# Changes to a nanobody against a DUF3781 domain-containing protein

The target was a DUF3781 domain-containing protein.

Target sequence: MNNYKIEILDKICYTELVFARINKKLSLQLSKEKIIEMIDAIILETNEEQFQKEGKNIYITNKEKNIRLTINSYTNRIITADQLNKLKEKTTNKPTK

Starting nanobody, numbered sequentially along the chain: EVQLLESGGGLVQAGDSLRLSCAASGRTSNGYRDGWFRQAPGKEREFVAAILTITGKTYYADSVKGRFTISRDNAKNTVYLQMNSLKPEDTAIYYCAAKVPGRSDSTGIYYGIRYWGQGTQVTVSS

The predicted pose of the binder on its target:
């Protein structure tokens, strides 16, 4: 069994656009540094059993924080963060582009 | 460049305490987090504890909660792991790690740069 938590904590990386996306998706106005610390916190506090690889992506679901992280398993780029309650509202949500 | 040096490991009996230290040199700015990891023989490296630099919030693996405490002395640029009620299953090489700000590469990808110490052996006999 692969240890996704340690690998993601080690290798996660960010594009410039993802910081604005995360702020928008989570209704926040955090600096890049605070976003990185928040993402690290979510990864650290989420039990490994809530890390699920589906296709190219690893999904980290934290019910207490109401957040799911989506990370590309090949590049270790964070793709997005979503509020869990908003995901349930959109039962057929597909990525655009 | 950041260099991390662990100390405080050793051989102890079950129930004993140890305090590990991780001194950092070359760090000129705050990082994102400091942490401790461990690796027992024949096992994968596992997370033990972390402290976030901005909020000071701490996190622990379930196996050590209530027994281990991570702390940081910013003036000494040193991170500690206080290990109480040690058990034989705590036997491992303990590594400190630091994640500090990186630079965007030419493609605009932003990384945190992670540094590891060399490790210090902790052995707990029954």

All structures and binding effects described here were computed, and none was measured.

## Gly102Arg

The first change put arginine at the binder's Gly102, a CDR3 position with no stable contact to the target. Predicted binding was essentially unchanged, and the starting design remained the baseline. Arginine found no lasting partner either, which probably explains its small effect.

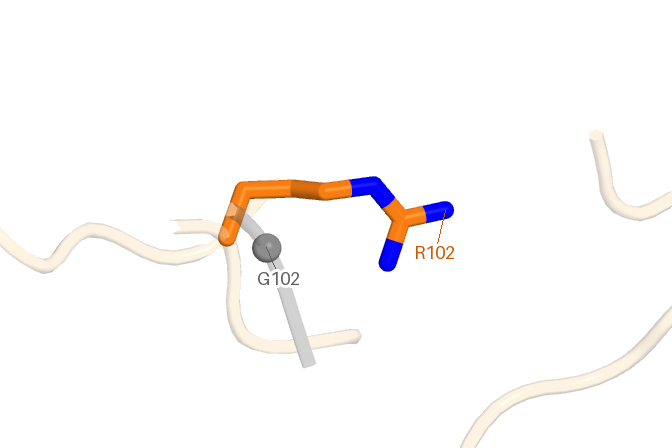
Gly102Arg, with the old residue gray and the new orange; target residues, blue in close-ups, are too distant to appear here. Throughout, dashed lines are the polar contacts of just the one model drawn; the text goes by what most predictions agree on, which may be fewer bonds.

## Arg114His

Histidine replaced Arg114 in CDR3, which lay against target Asp10 and formed a salt bridge with it. The variant performed about like the baseline in silico and was not kept. His114 still touched that aspartate and hydrogen-bonded to its backbone, perhaps offsetting the lost charge pair.

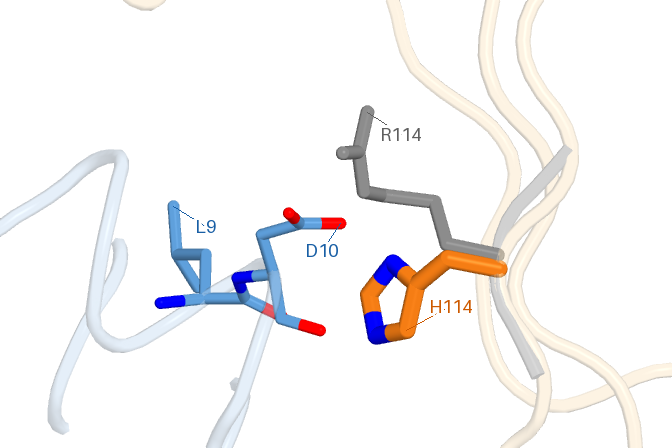
Arg114His beside target Leu9 and Asp10.

## Leu52Phe

Leu52 in CDR2, which rested on target Glu37 and Ala41 along a helix, became phenylalanine. Predicted binding was weaker. The ring met target Glu37, Asp40 and Leu44, but the binder's neighboring Thr53 lost its backbone hydrogen bond to Glu37. The extra bulk may have disturbed the seating of the loop.

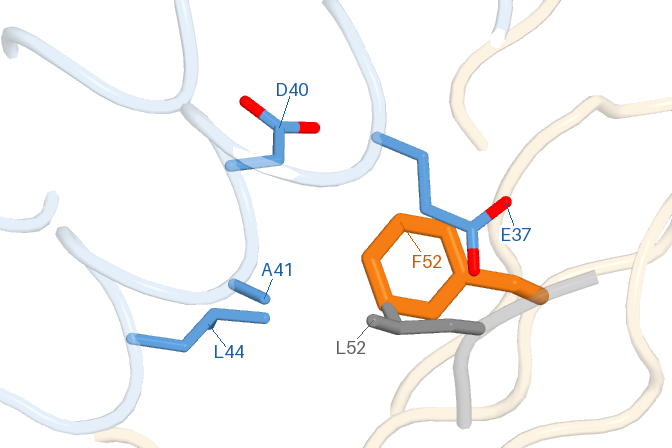
Leu52Phe with target Glu37, Asp40, Ala41 and Leu44.

## Leu52Lys + Tyr59Trp + Ile109Val

This variant changed Leu52 along with Tyr59, a CDR2 residue covering target Ala41, Leu44 and Glu45, and Ile109, a CDR3 residue touching target Cys13 and Arg77. It underperformed by a wide margin in silico. Lys52 formed a salt bridge with target Glu37 and Trp59 hydrogen-bonded to Glu45, but neither touched Ala41, and Val109 kept only Cys13. The new polar bonds apparently could not repay the lost packing, though no single change could be blamed.

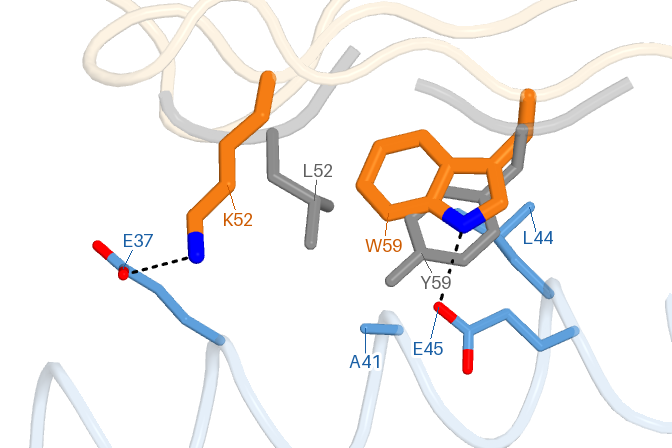
Leu52Lys + Tyr59Trp with target Glu37, Ala41, Leu44 and Glu45.

## Ile54Pro + Tyr59Asn + Ser104Glu

Changed here with Tyr59 were Ile54 in CDR2, which touched target Glu33 and Glu37 and bonded to the latter through its backbone, and Ser104 in CDR3, which grazed target Glu16. Predicted binding was far weaker. The variant could not be placed reliably on the target, so its contacts were unknown. Proline lacks a backbone amide hydrogen and asparagine covers less surface than tyrosine, either of which might have contributed.

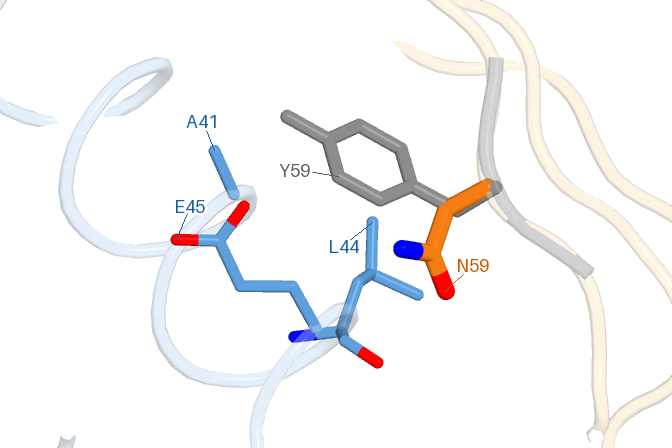
Tyr59Asn overlaid on the baseline pose, with target Ala41, Leu44 and Glu45.

## Thr55Lys + Gly108Asn + Tyr111Met

Before these changes, the backbone of Thr55 in CDR2 hydrogen-bonded to target Glu37. In CDR3, Gly108 brushed target Tyr14, Thr15 and Glu16, and Tyr111 leaned on Cys13. The combination underperformed in silico. Asn108 gained a backbone bond with target Glu16 and Met111 retained Cys13, but both Lys55 and Thr53 lacked the earlier backbone bonds to Glu37. The loosening of CDR2 plausibly outweighed the gains in CDR3.

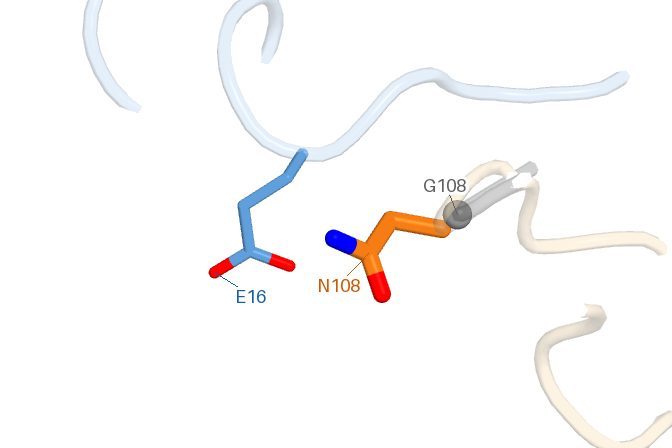
Gly108Asn next to target Glu16.

## Tyr59Arg + Lys99Tyr + Tyr111Thr

The binder's Tyr59 and Tyr111 were replaced together with Lys99, a CDR3 residue salt-bridged to target Asp40. The result was weaker predicted binding. Arg59 paired with target Glu45 without the former ring's packing, Tyr99 lay on Ile36 and Asp40 without a charge, and Thr111 only skimmed Ile12 and Cys13. Each change gave something up, so the cost may have been shared.

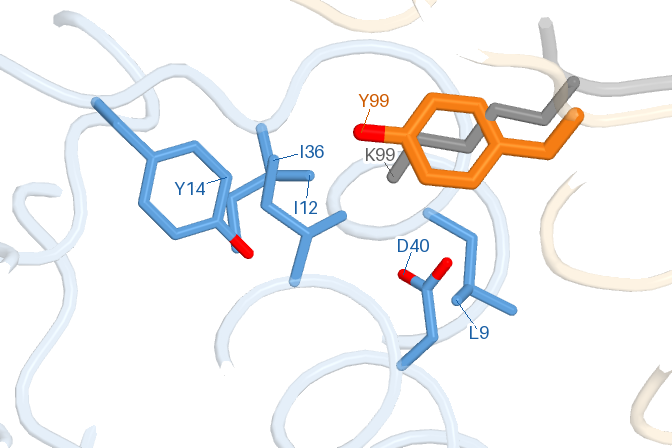
Lys99Tyr among target Leu9, Ile12, Tyr14, Ile36 and Asp40.

## Leu52Asn

A lone change put asparagine where Leu52 met target Glu37 and Ala41. This variant underperformed the baseline in silico. Asn52 held no persistent contact, and the binder's Thr53 and Ile54 lost their backbone bonds to target Glu37. Leucine's nonpolar packing therefore seemed to help position the loop.

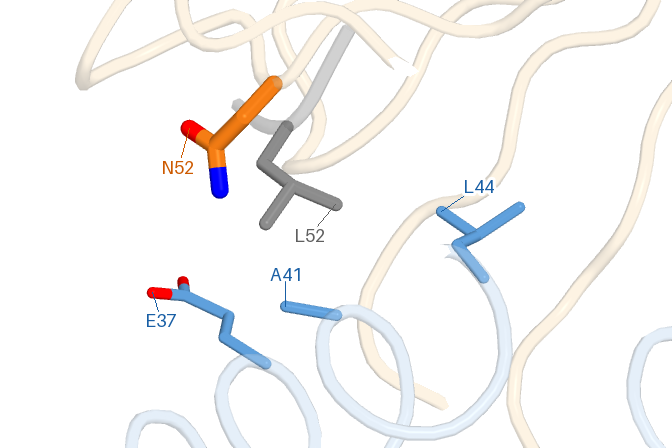
Leu52Asn with target Glu37, Ala41 and Leu44.

## Leu52Arg + Ile54Tyr + Tyr110Val

Leu52 and Ile54, both against target Glu37, were changed along with Tyr110. That CDR3 residue paired backbone to backbone with target Tyr14 and rested on Phe19 and Ile36. Predicted binding weakened. Arg52 formed a salt bridge with target Glu37 and Tyr54 hydrogen-bonded to Glu33, but Val110 touched only Cys13. The nanobody shifted, and its CDR1 residue Arg33 lost target Leu9 and Asp40, suggesting that the local gains came at the expense of overall fit.

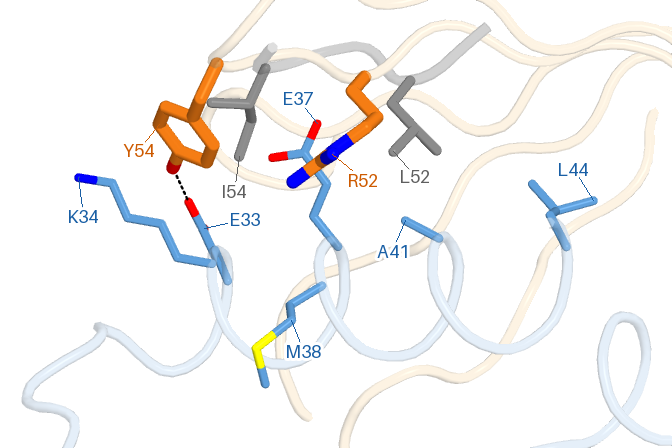
Leu52Arg + Ile54Tyr with target residues including Glu33, Lys34, Glu37 and Ala41.

## Thr53Arg + Gly102Arg + Arg103Tyr

Of the residues changed here, only Thr53 steadily engaged the target, through its backbone bond to Glu37; Gly102 and Arg103 in CDR3 did not. Predicted binding was stronger, and the variant became the baseline.

Arg53 kept the backbone bond, Arg102 remained free, and Tyr103 grazed target Glu16. Elsewhere, the binder's Arg33 gained a salt bridge to target Asp10, and Lys99 bonded to that residue's backbone. The changed residues' own contacts did not explain the gain, and Gly102Arg alone had been neutral.

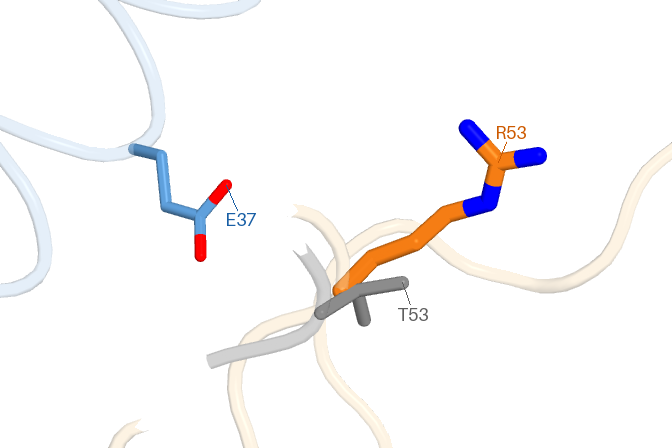
Thr53Arg beside target Glu37.

## Leu52Ile

Leu52, still on target Glu37 and Ala41, was exchanged for its isomer. Predicted binding became far weaker. Isoleucine touched the same residues, yet the binder's Arg33 lost contacts with target Leu9 and Asp10, and framework Phe37 lost target Ile6. Branching nearer the backbone may have altered how the binder sat, implying that shape mattered here as well as hydrophobicity.

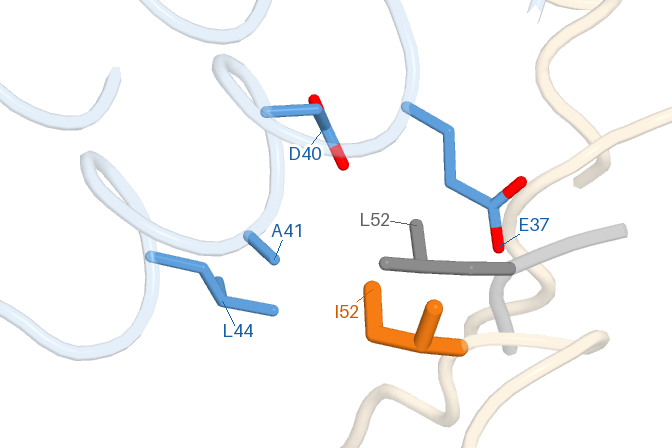
Leu52Ile with target Glu37, Asp40, Ala41 and Leu44.

## Thr55Ser + Lys99Arg + Pro101Leu

In the baseline, Thr55 touched and hydrogen-bonded to target Glu37, Lys99 lay against Asp10 and bonded to its backbone, and Pro101 in CDR3 had no regular partner. The variant changing all three outperformed it in silico and was carried forward.

Ser55 preserved the hydrogen bonds. Arg99 bonded to the backbones of target Leu9 and Asp10 and formed a salt bridge with Asp10, while Leu101 reached target Ile36. Arginine's broad hydrogen-bonding group and the added nonpolar contact were both plausible contributors, but neither was tested alone.

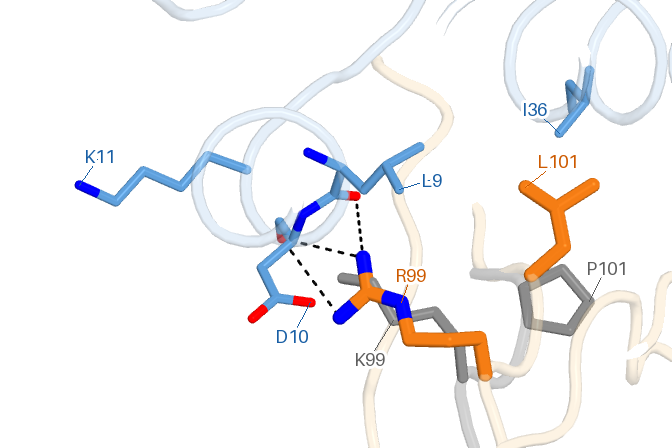
Lys99Arg + Pro101Leu with target Leu9, Asp10, Lys11 and Ile36.

## Arg114Tyr

Tyrosine replaced Arg114, then salt-bridged to target Asp10. Stronger predicted binding made this variant the baseline. Tyr114 both lay against the aspartate and hydrogen-bonded to it, while the binder's Arg33 regained its salt bridge there and Arg99 lost its own. A neutral donor may have eased the crowding of positive charges around one carboxylate.

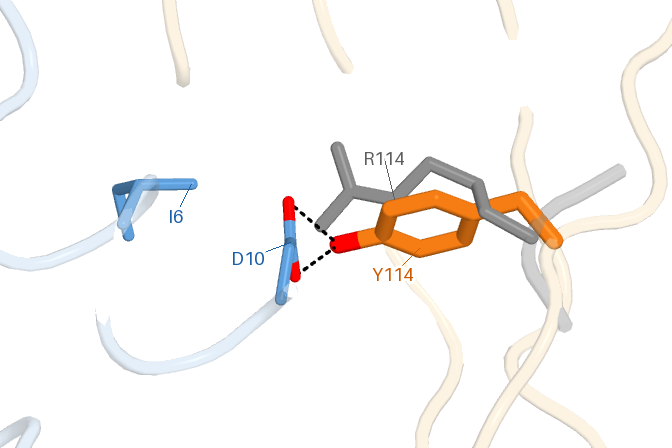
Arg114Tyr near target Ile6 and Asp10.

## Tyr110Ser

Serine took the place of Tyr110, which now contacted target Glu16, Phe19 and Lys32 and hydrogen-bonded to Glu16 and the backbone of Tyr14. In silico, the variant underperformed heavily. Ser110 retained only the backbone pairing, indicating that much of this position's value probably lay in the aromatic side chain.

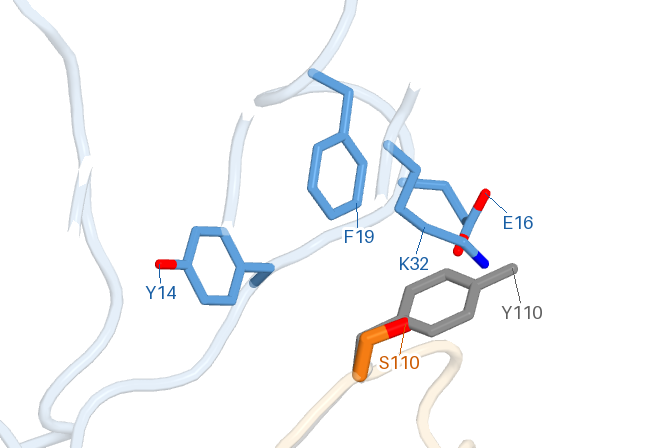
Tyr110Ser with target Tyr14, Glu16, Phe19 and Lys32.

## Leu101Met

Leu101, resting on target Ile36, became methionine. Predicted binding stayed about level, and leucine was retained. Methionine made the same contact, so either nonpolar side chain appeared adequate.

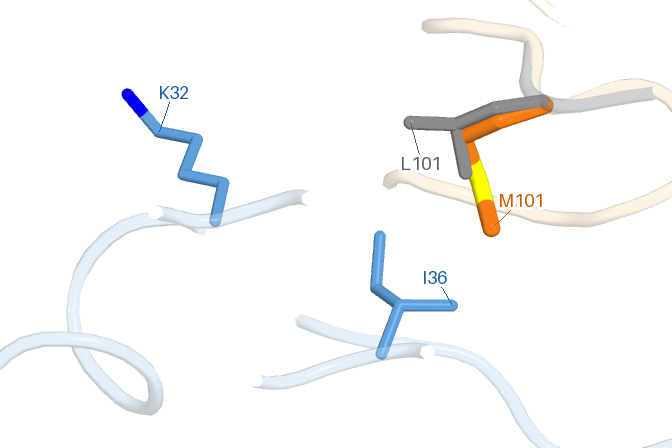
Leu101Met near target Lys32 and Ile36.

## Tyr114Gln

Glutamine was substituted for Tyr114, which touched and hydrogen-bonded to target Asp10. Predicted binding was weaker. Although glutamine can also donate hydrogen bonds, it made no stable contact, perhaps because it lacks tyrosine's reach and rigidity.

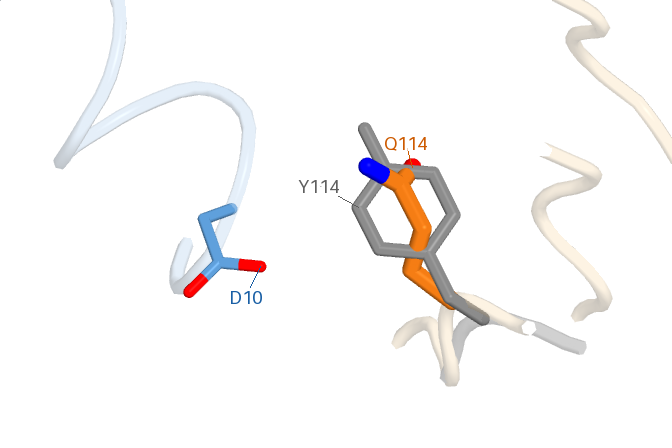
Tyr114Gln beside target Asp10.

## Tyr59Trp + Tyr110Ile + Tyr114Trp

Three binder tyrosines changed together: Tyr59 on target Ala41, Leu44 and Glu45, Tyr110 on Glu16, Phe19 and Lys32, and Tyr114 on Asp10. The variant underperformed in silico. Trp59 contacted target Lys5 and Leu44 but left Ala41 and Glu45, and Ile110 kept only Phe19 and the backbone bond to Tyr14. Since Trp114 reproduced tyrosine's contacts, the other two changes were the likelier causes.

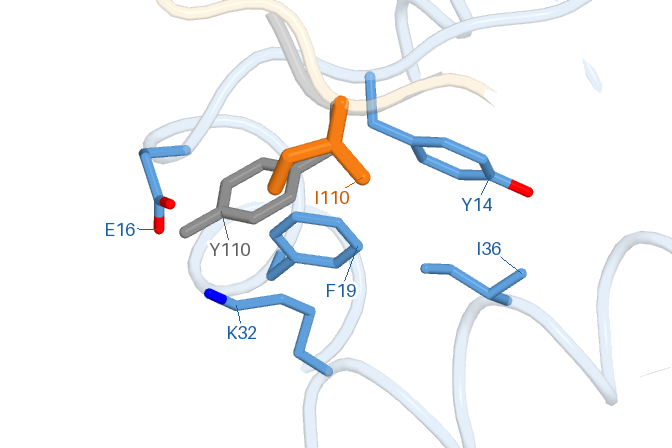
Tyr110Ile with target Tyr14, Glu16, Phe19, Lys32 and Ile36.

## Leu52Asn

Asparagine again replaced Leu52 against target Glu37 and Ala41, now in the updated baseline. This time predicted binding was far weaker. Asn52 touched target Glu37 and bonded to its backbone but lost Ala41, while the binder's Arg33 lost contacts with target Leu9 and Asp10. A hydrogen bond was apparently a poor substitute for leucine's fit.

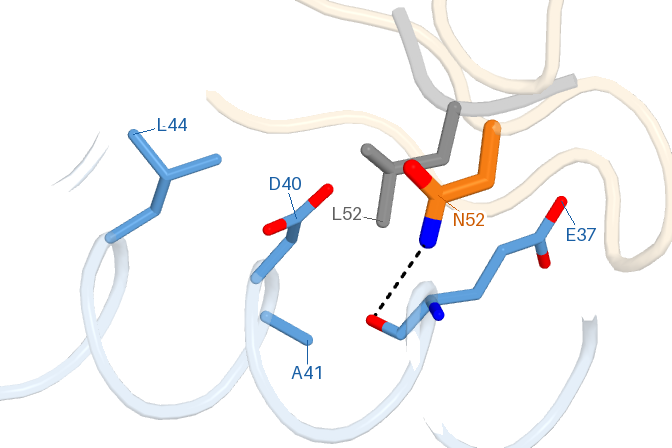
Leu52Asn with target Glu37, Asp40, Ala41 and Leu44.

## The final design

The best design carried Thr53Arg + Thr55Ser + Lys99Arg + Pro101Leu + Gly102Arg + Arg103Tyr + Arg114Tyr. Its predicted binding was far stronger than that of the starting nanobody, and its interface was modelled with confidence.

Final sequence: EVQLLESGGGLVQAGDSLRLSCAASGRTSNGYRDGWFRQAPGKEREFVAAILRISGKTYYADSVKGRFTISRDNAKNTVYLQMNSLKPEDTAIYYCAARVLRYSDSTGIYYGIYYWGQGTQVTVSS

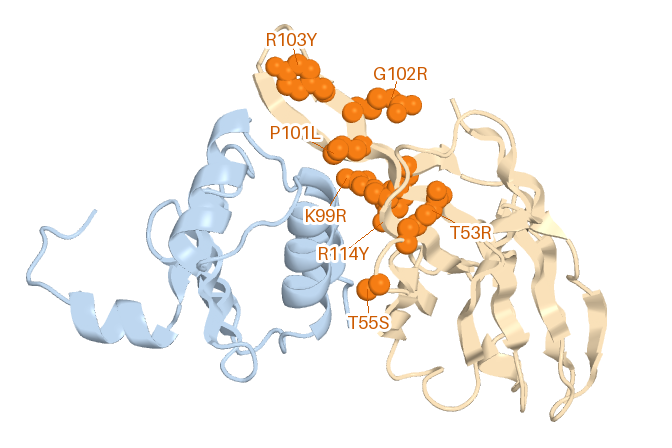
The final complex, with the target pale blue, the binder pale orange and the side chains that differ from the start as orange spheres.

## What this target wants from a binder

In CDR2, the predictions favored leucine at position 52 against target Glu37 and Ala41, a backbone at positions 53 to 55 able to hydrogen-bond to Glu37, and tyrosine at 59 across target Ala41, Leu44 and Glu45.

In CDR3, they favored tyrosine at 110 against target Glu16, Phe19 and Lys32, with its backbone paired to Tyr14, and leucine or methionine at 101 on target Ile36. Target Asp10 was best served by the binder's Arg33 and Arg99 together with a neutral aromatic hydrogen-bond donor, tyrosine, at 114.

The predictions disfavored serine at 110, glutamine at 114, and every variant that replaced Leu52, even with isoleucine. Variants lacking Tyr59 also underperformed in silico, though all carried other changes. Despite the acidic target surface, variants that gave up close packing while adding a salt bridge to Glu37 or Glu45 had weaker predicted binding.